Researcher: The target is NHP2-like protein 1, with this sequence: MSEVEVNPKAYPLADAQLTKTLLDLVQQSCNYKQLRKGANEATKTLNRGIAEFIVMAADAEPLEIILHLPLLCEDKNVPYVFVRSKQALGRACGVSRPVIACSITIKEGSQLKPQIQSVQQAIERLLV

The starting minibinder is: SRLRYLRFLIRIVRRIIREGNTARNRRRVRRLMRAYGYLFFVDDDDEDEDGDDAEEKRRLKRELRRIFRDFARENPEAAEDVDEVL

Here is the predicted structure of the unmutated complex.
Amino acid sequence: MSEVEVNPKAYPLADAQLTKTLLDLVQQSCNYKQLRKGANEATKTLNRGIAEFIVMAADAEPLEIILHLPLLCEDKNVPYVFVRSKQALGRACGVSRPVIACSITIKEGSQLKPQIQSVQQAIERLLV
Amino acid sequence: SRLRYLRFLIRIVRRIIREGNTARNRRRVRRLMRAYGYLFFVDDDDEDEDGDDAEEKRRLKRELRRIFRDFARENPEAAEDVDEVL
């Protein structure tokens, strides 16, 4: 009973360094009103074409409730990534509950654009 | 529900392949194979369904298997992934 094994369907999984970057950016996106919280809200942003990228939690129970999101992201050519903890994602979203998925949204003239683009590139490099 | 996912997966994989055999697109297809492929090929629970839906599921599974096999033929780095799924 040492390490909790991550569901292999939670792919790609951010490493510790990328997770810190992602959670900081999620929190900033919330402050800039560029964040939608929840799997249903993430789905809506993908269908509307306003999602920059999607962050999901690998410990969602059951994980199957968010597995439509990677498929939809591939359909819409939107980067997506898992972090290990729904509790950590919830805190980054500024809520006192777990969050299993969220969407960073497109905003014209956003001051976060450089950081968003850097994260999008980092997510692409996770593919092996 | 499973039939919708299967149709959706096939559509997405076909589109990525049509976009071109780039390194990025090969990674996208491999990611989809790893995440979703075994849901449709390893478990035969669908054989208990009767009617048009069961026939359509079998047809789509054959189609998806063909797509992945053709992909592995053109992209040897994916052959191990295809062997694990098929």
């Amino acid at each position: 009973m040492s390490e909790v094994e991550v569901n292999p369907k939670a792919y790609p999984l951010a490493d510790a360094q990328l997770t810190k970057t992602l959670l900081d950016l999620v929190q900033q996106s919330c402050n800039y009103k560029q964040l939608r919280k929840g799997a249903n809200e993430a789905t809506k942003t993908l269908n509307r074409g306003i999602a920059e990228f999607i962050v999901m939690a690998a410990d969602a129970e059951p994980l199957e409730i968010i597995l439509h999101l990677p498929l939809l992201c591939e359909d819409k050519n939107v980067p997506y990534v898992f972090v290990r903890s729904k509790q950590a994602l919830g805190r980054a979203c500024g809520v006192s509950r777990p969050v299993i998925a969220c969407s960073i949204t497109i905003k014209e003239g956003s001051q976060l654009k450089p950081q968003i683009q850097s994260v999008q590139q980092a997510i692409e490099r996770l593919l092996v | 529900s499973r039939l919708r996912y299967l149709r959706f997966l096939i559509r997405i994989v076909r589109r990525i392949i049509r976009e071109g055999n780039t390194a990025r697109n090969r990674r996208r297809v491999r990611r989809l194979m790893r995440a979703y492929g075994y849901l449709f090929f390893v478990d035969d629970d669908d054989e208990d369904e009767d009617g048009d839906d069961a026939e359509e599921k079998r047809r789509l599974k054959r189609e998806l298997r063909r797509i992945f096999r053709d992909f592995a033929r053109e992209n040897p780095e994916a052959a191990e992934d295809v062997d694990e799924v098929l």

Modeller: Every structure and every shift in binding here is a prediction, not a measurement.

Researcher: Round 1 is V13I/D83E, in binder helices 1 and 4, where neither residue keeps a steady contact with the target. Does it raise, lower or preserve binding?

Modeller: It is predicted to preserve it. Binder Y5 picks up target L71, but both new side chains stay off the interface, which probably explains why these conservative changes matter little. The start remains the working design.

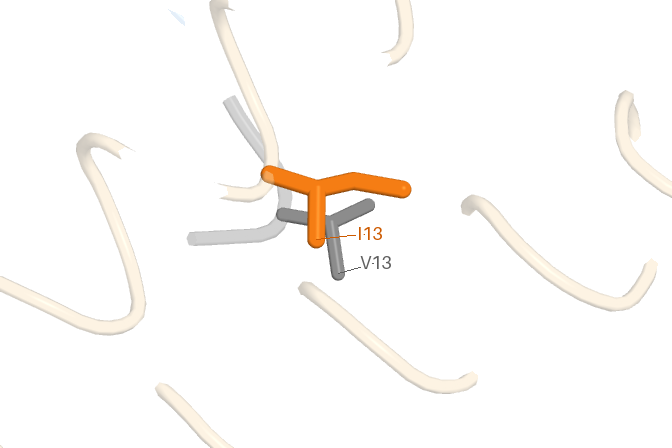
V13I, with no target residue near enough to draw; close-ups show old side chains in gray, new ones in orange and target residues in blue. Only one of the repeated predictions is pictured each time, with dashes for its possible hydrogen bonds; the text counts only contacts that most of the models share.

Researcher: In helix 1, binder I12 rests against target L71 and D75, while A35 in helix 2 grazes target K9. Is I12K/A35D an improvement?

Modeller: No, it's a predicted step backward and is dropped. The binder cannot be placed reliably. Both changes put charge where a nonpolar group sat, and shedding water from those charges may be costly.

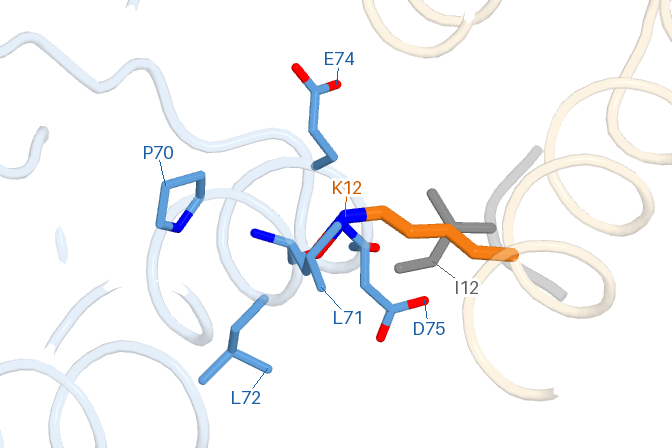
I12K beside target P70, L71, L72, E74 and D75.

Researcher: Binder Y5 lies against target H68. Binder Y36 covers target P70 and L71 and hydrogen-bonds to the L67 backbone. Does binding rise after Y5I/Y36V?

Modeller: Yes, predicted binding rises sharply, and this becomes the working design. I5 only brushes target L71, while V36 sits against it. Elsewhere, binder R27 gains a salt bridge to target E124, and binder R34 and Y38 reach target Y11 and P8, respectively. Less combined bulk may let the helices settle better, but neither change can take the credit alone.

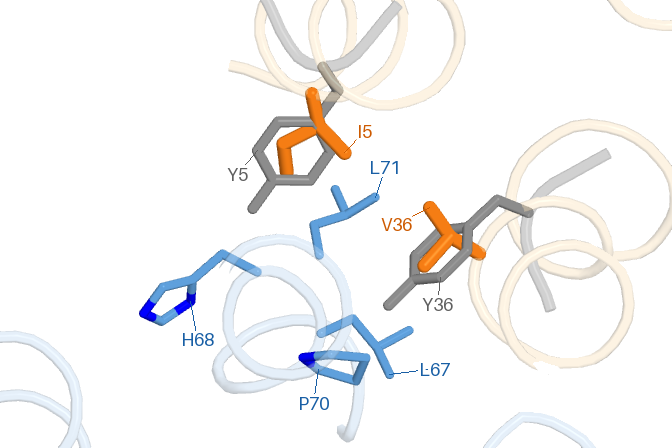
Y5I/Y36V with target L67, H68, P70 and L71.

Researcher: R34I/Y38E alters helix 2, where R34 touches target Y11 and Y38 lies along target P8 and K9. Is it a stronger binder or a weaker one?

Modeller: A much weaker one in the prediction, with no dependable placement, so it is set aside. Glutamate could pair with a lysine, but probably cannot replace the broad face that a tyrosine ring offers this target loop.

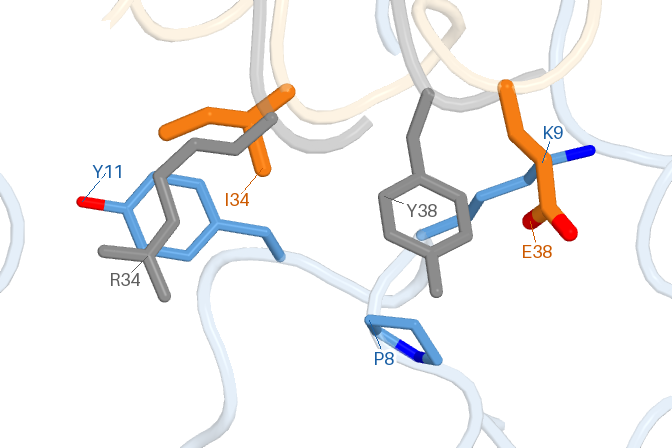
R34I/Y38E with target P8, K9 and Y11.

Researcher: Binder R27 and R28 form salt bridges and backbone hydrogen bonds with target E124 and E74, respectively, and R27 also touches target L127. What does R27E/R28K do to binding?

Modeller: It lowers predicted binding greatly and is not kept. No clear bound arrangement emerges. E27 would likely repel target E124, and lysine keeps the charge at 28 but offers less hydrogen bonding than arginine.

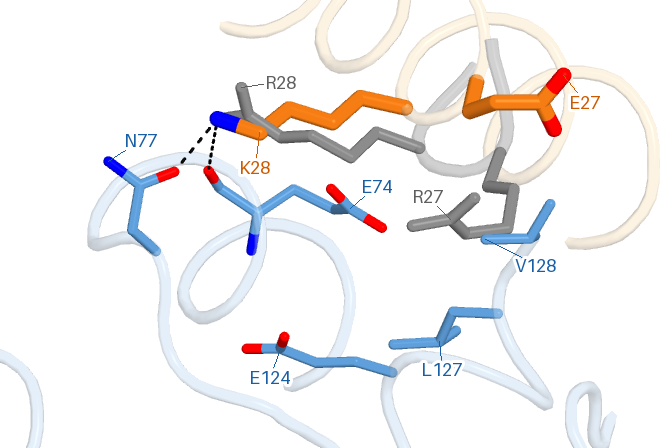
R27E/R28K among target E74, N77, E124, L127 and V128.

Researcher: In helix 1, R2 pairs with target E64, and I12 meets target L71 and D75. Does R2H/I12F improve on the working design?

Modeller: No, it's a large computed step backward, so both changes are discarded. The binder's position is uncertain. Mostly neutral histidine would weaken the salt bridge, and a rigid phenyl ring may crowd the space isoleucine fills.

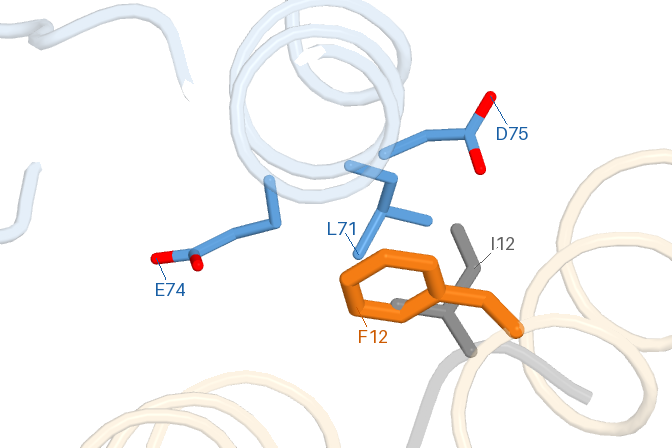
I12F beside target L71, E74 and D75.

Researcher: Binder L32 nestles against target L71 and E74, and binder R34 against target Y11. Does binding rise after L32R/R34K?

Modeller: No, it is predicted to fall steeply, and the working design stands. There is no trustworthy structure to inspect. Arginine near target E74 looks attractive, but binder R28 already pairs with that acid, and position 32 may need to stay nonpolar.

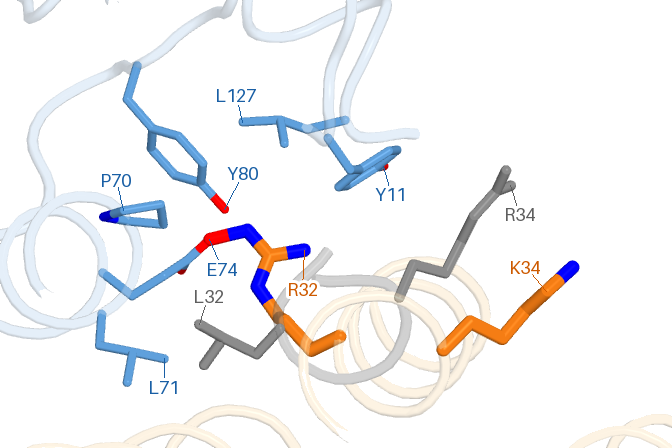
L32R/R34K with target Y11, P70, L71, E74, Y80 and L127.

Researcher: Binder F8 spans target L71, L72 and D75, and binder V36 touches L71 too. Is F8L/V36Y stronger or weaker?

Modeller: Weaker, as modelled, so it is not carried forward. L8 touches target H68 and L71, and Y36 regains its bond to the target L67 backbone. However, the binder shifts: its R27 leaves target E124 and L127, and its R28 no longer lies against target E74. The ring at 8 may help hold the binder in register.

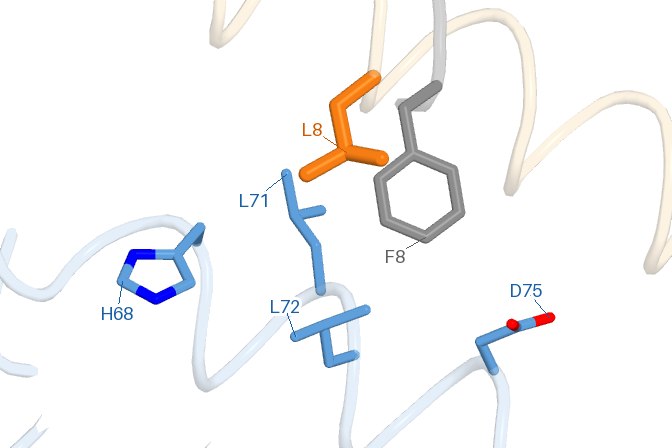
F8L with target H68, L71, L72 and D75.

Researcher: R15E/R27E reverses two binder charges. R15 in helix 1 pairs with target D75, and R27 with target E124. Is binding raised, lowered or preserved?

Modeller: Predicted binding is lowered severely, and the arginines stay. The complex is poorly defined, plausibly because each salt bridge turns into a meeting of like charges.

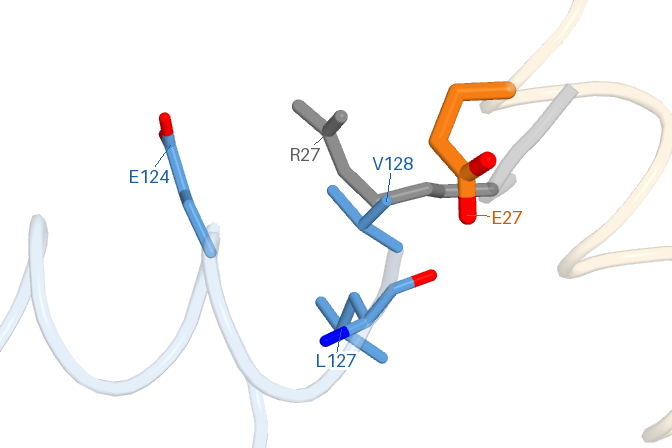
R27E near target E124, L127 and V128.

Researcher: R34Q/Y38V replaces the binder residues lying on target Y11, P8 and K9. Is it an improvement?

Modeller: No, it's a major predicted setback, without a reliable binding mode, and is dropped. As in round 4, losing the ring at 38 may uncover the target loop, though position 34 changes both times too.

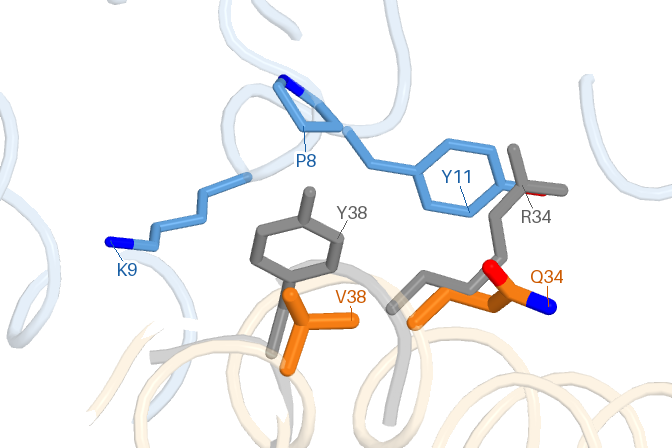
R34Q/Y38V beside target P8, K9 and Y11.

Researcher: Binder F8 and L9 both press on target L71, with F8 extending to target L72 and D75. Does binding rise with F8K/L9A?

Modeller: No, computed binding falls, so the working design is unchanged. K8 finds no lasting partner, and A9 scarcely reaches target L71. Binder V36 also loses that leucine, and binder R31 loses a hydrogen bond to target Y80. Stripping the nonpolar cover from L71 is the likely cost.

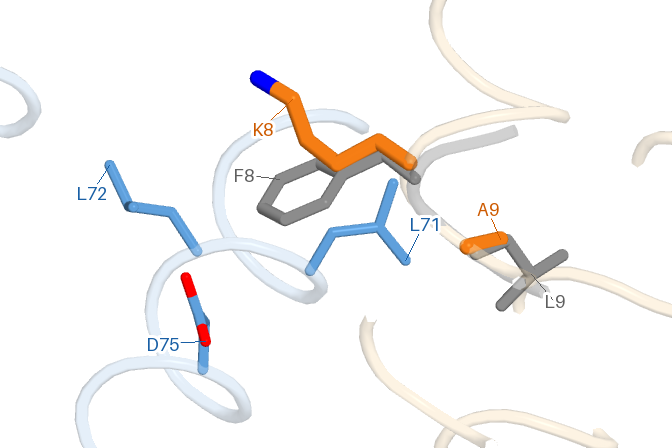
F8K/L9A with target L71, L72 and D75.

Researcher: Binder I12 contacts target L71 and D75, and binder R15 pairs with that same aspartate. Does I12M/R15K make a stronger binder or a weaker one?

Modeller: A far weaker one by prediction, and it is not kept. With no credible placement, contacts cannot explain why such mild changes cost so much. Side-chain shape may matter here beyond greasiness and charge.

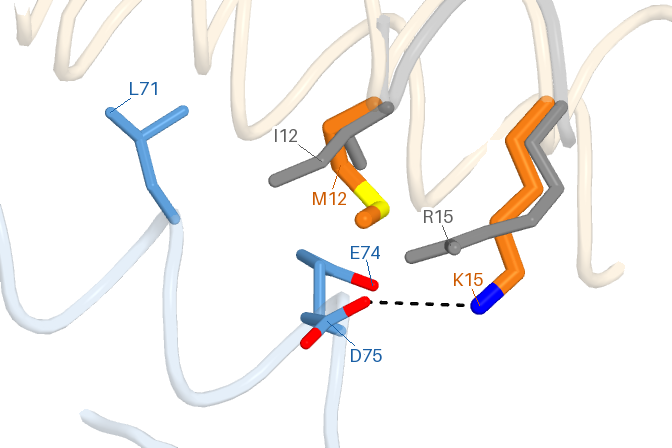
I12M/R15K beside target L71, E74 and D75.

Researcher: Binder I12 and V36 both touch target L71, and I12 also meets target D75. Does I12L/V36Y raise, lower or preserve binding?

Modeller: It raises predicted binding greatly, giving a new working design. L12 adds target E74 to the old contacts. Y36 covers target P70 and L71 and bonds to the L67 backbone, although binder R27 loses its salt bridge. Leucine branches farther from the backbone than isoleucine and may fit this target helix better. V36Y also appears in the unfavorable round 8, so its partner change seems to matter, but neither is tested alone.

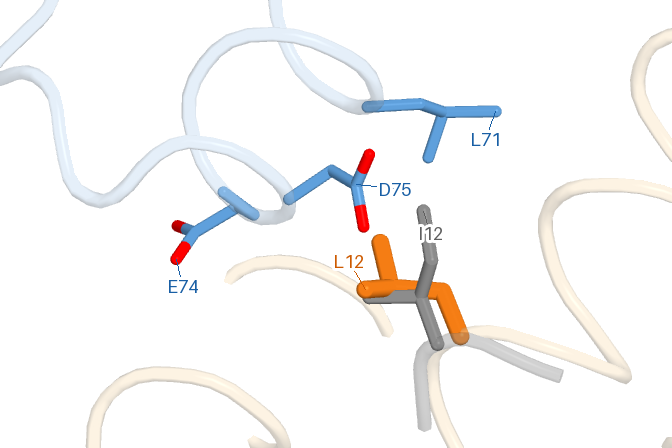
I12L with target L71, E74 and D75.

Researcher: Binder L9 leans on target L71, and binder L32 on target E74. Is L9M/L32R an improvement?

Modeller: No, it's predicted to be much worse, and both leucines stay. The binder has no well-defined position. This second loss involving L32R suggests that a long, charged side chain fits badly there, though methionine may contribute.

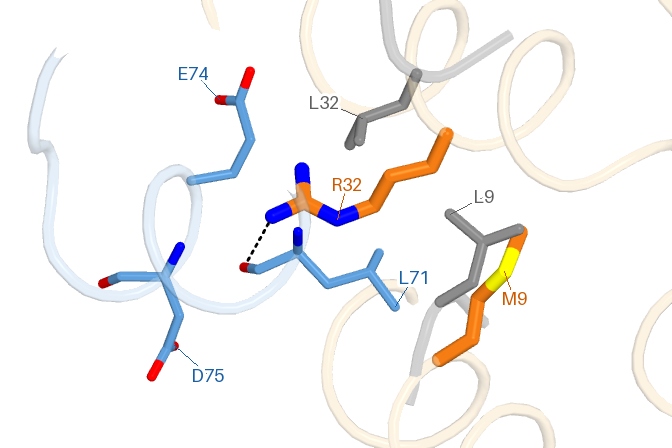
L9M/L32R near target L71, E74 and D75.

Researcher: In helix 2, R34 touches target Y11, and A35 now rests on target K9. Does binding rise after R34Q/A35I?

Modeller: Yes, modelled binding rises, and both changes join the working design. Q34 keeps target Y11 and hydrogen-bonds to the P8 backbone. I35 reaches target Y11, P70 and Y80, plausibly filling a nonpolar hollow that alanine cannot. Glutamine is acceptable here, which points toward Y38V as the trouble in round 10.

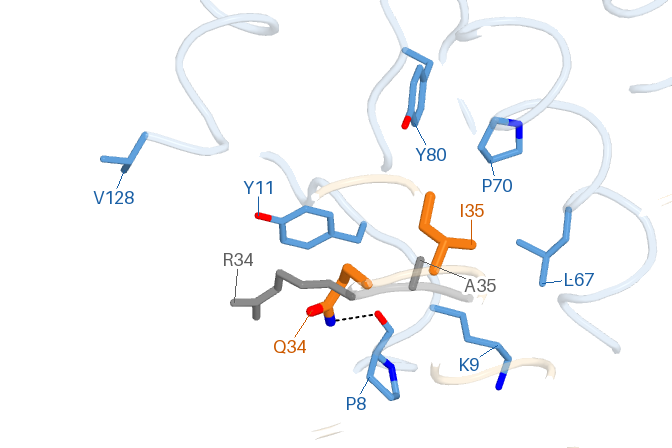
R34Q/A35I among target P8, K9, Y11, P70 and Y80.

Researcher: Binder Y36 touches target L71 and bonds to the backbone of L67 and L71. Binder L39 contacts target K9 and L67. Is Y36F/L39V stronger or weaker?

Modeller: Neither; it is expected to bind about equally, so the working design stays. F36 still meets target L71, and V39 keeps target K9, which binder D43 now also rests against. Binder R2 loses target E64, and Q34 its backbone bond. The tyrosine hydroxyl appears dispensable in this setting.

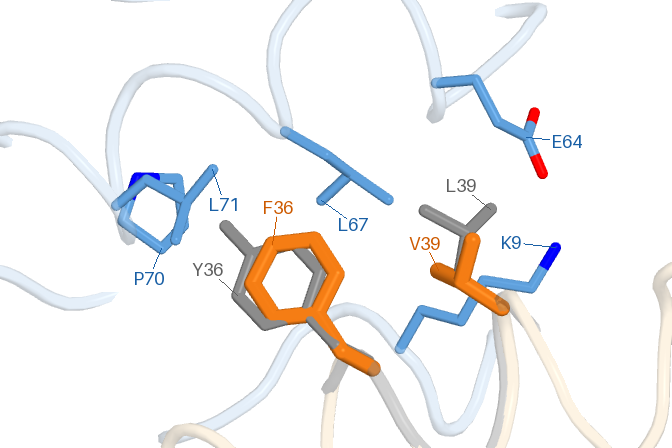
Y36F/L39V with target K9, E64, L67, P70 and L71.

Researcher: Which design is best overall?

Modeller: The one from round 15, predicted to bind far better than the start. It carries Y5I/I12L/R34Q/A35I, with tyrosine restored at 36: SRLRILRFLIRLVRRIIREGNTARNRRRVRRLMQIYGYLFFVDDDDEDEDGDDAEEKRRLKRELRRIFRDFARENPEAAEDVDEVL

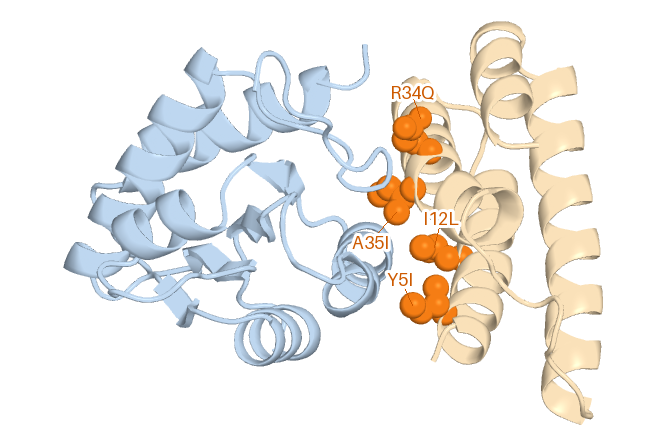
The final complex, with the target pale blue, the binder pale orange and side chains that differ from the start as orange spheres.

Researcher: What does this target want from a binder?

Modeller: The predictions favor a nonpolar core against the target helix bearing L71, made of binder F8, L9, L12 and L32, with tyrosine or phenylalanine at 36. Toward the target's P8, K9 and Y11, they favor glutamine at 34, isoleucine at 35 and tyrosine at 38. Around the core they favor arginines, with binder R15 pairing with target D75, R28 and R31 with target E74, and R27 lying on target L127.

They disfavor acids at binder positions 15 and 27, charges at 8, 12, 32 or 35, phenylalanine or methionine at 12, and losing the rings at 8 or 38. Because every round pairs two changes, each single-position preference remains an inference.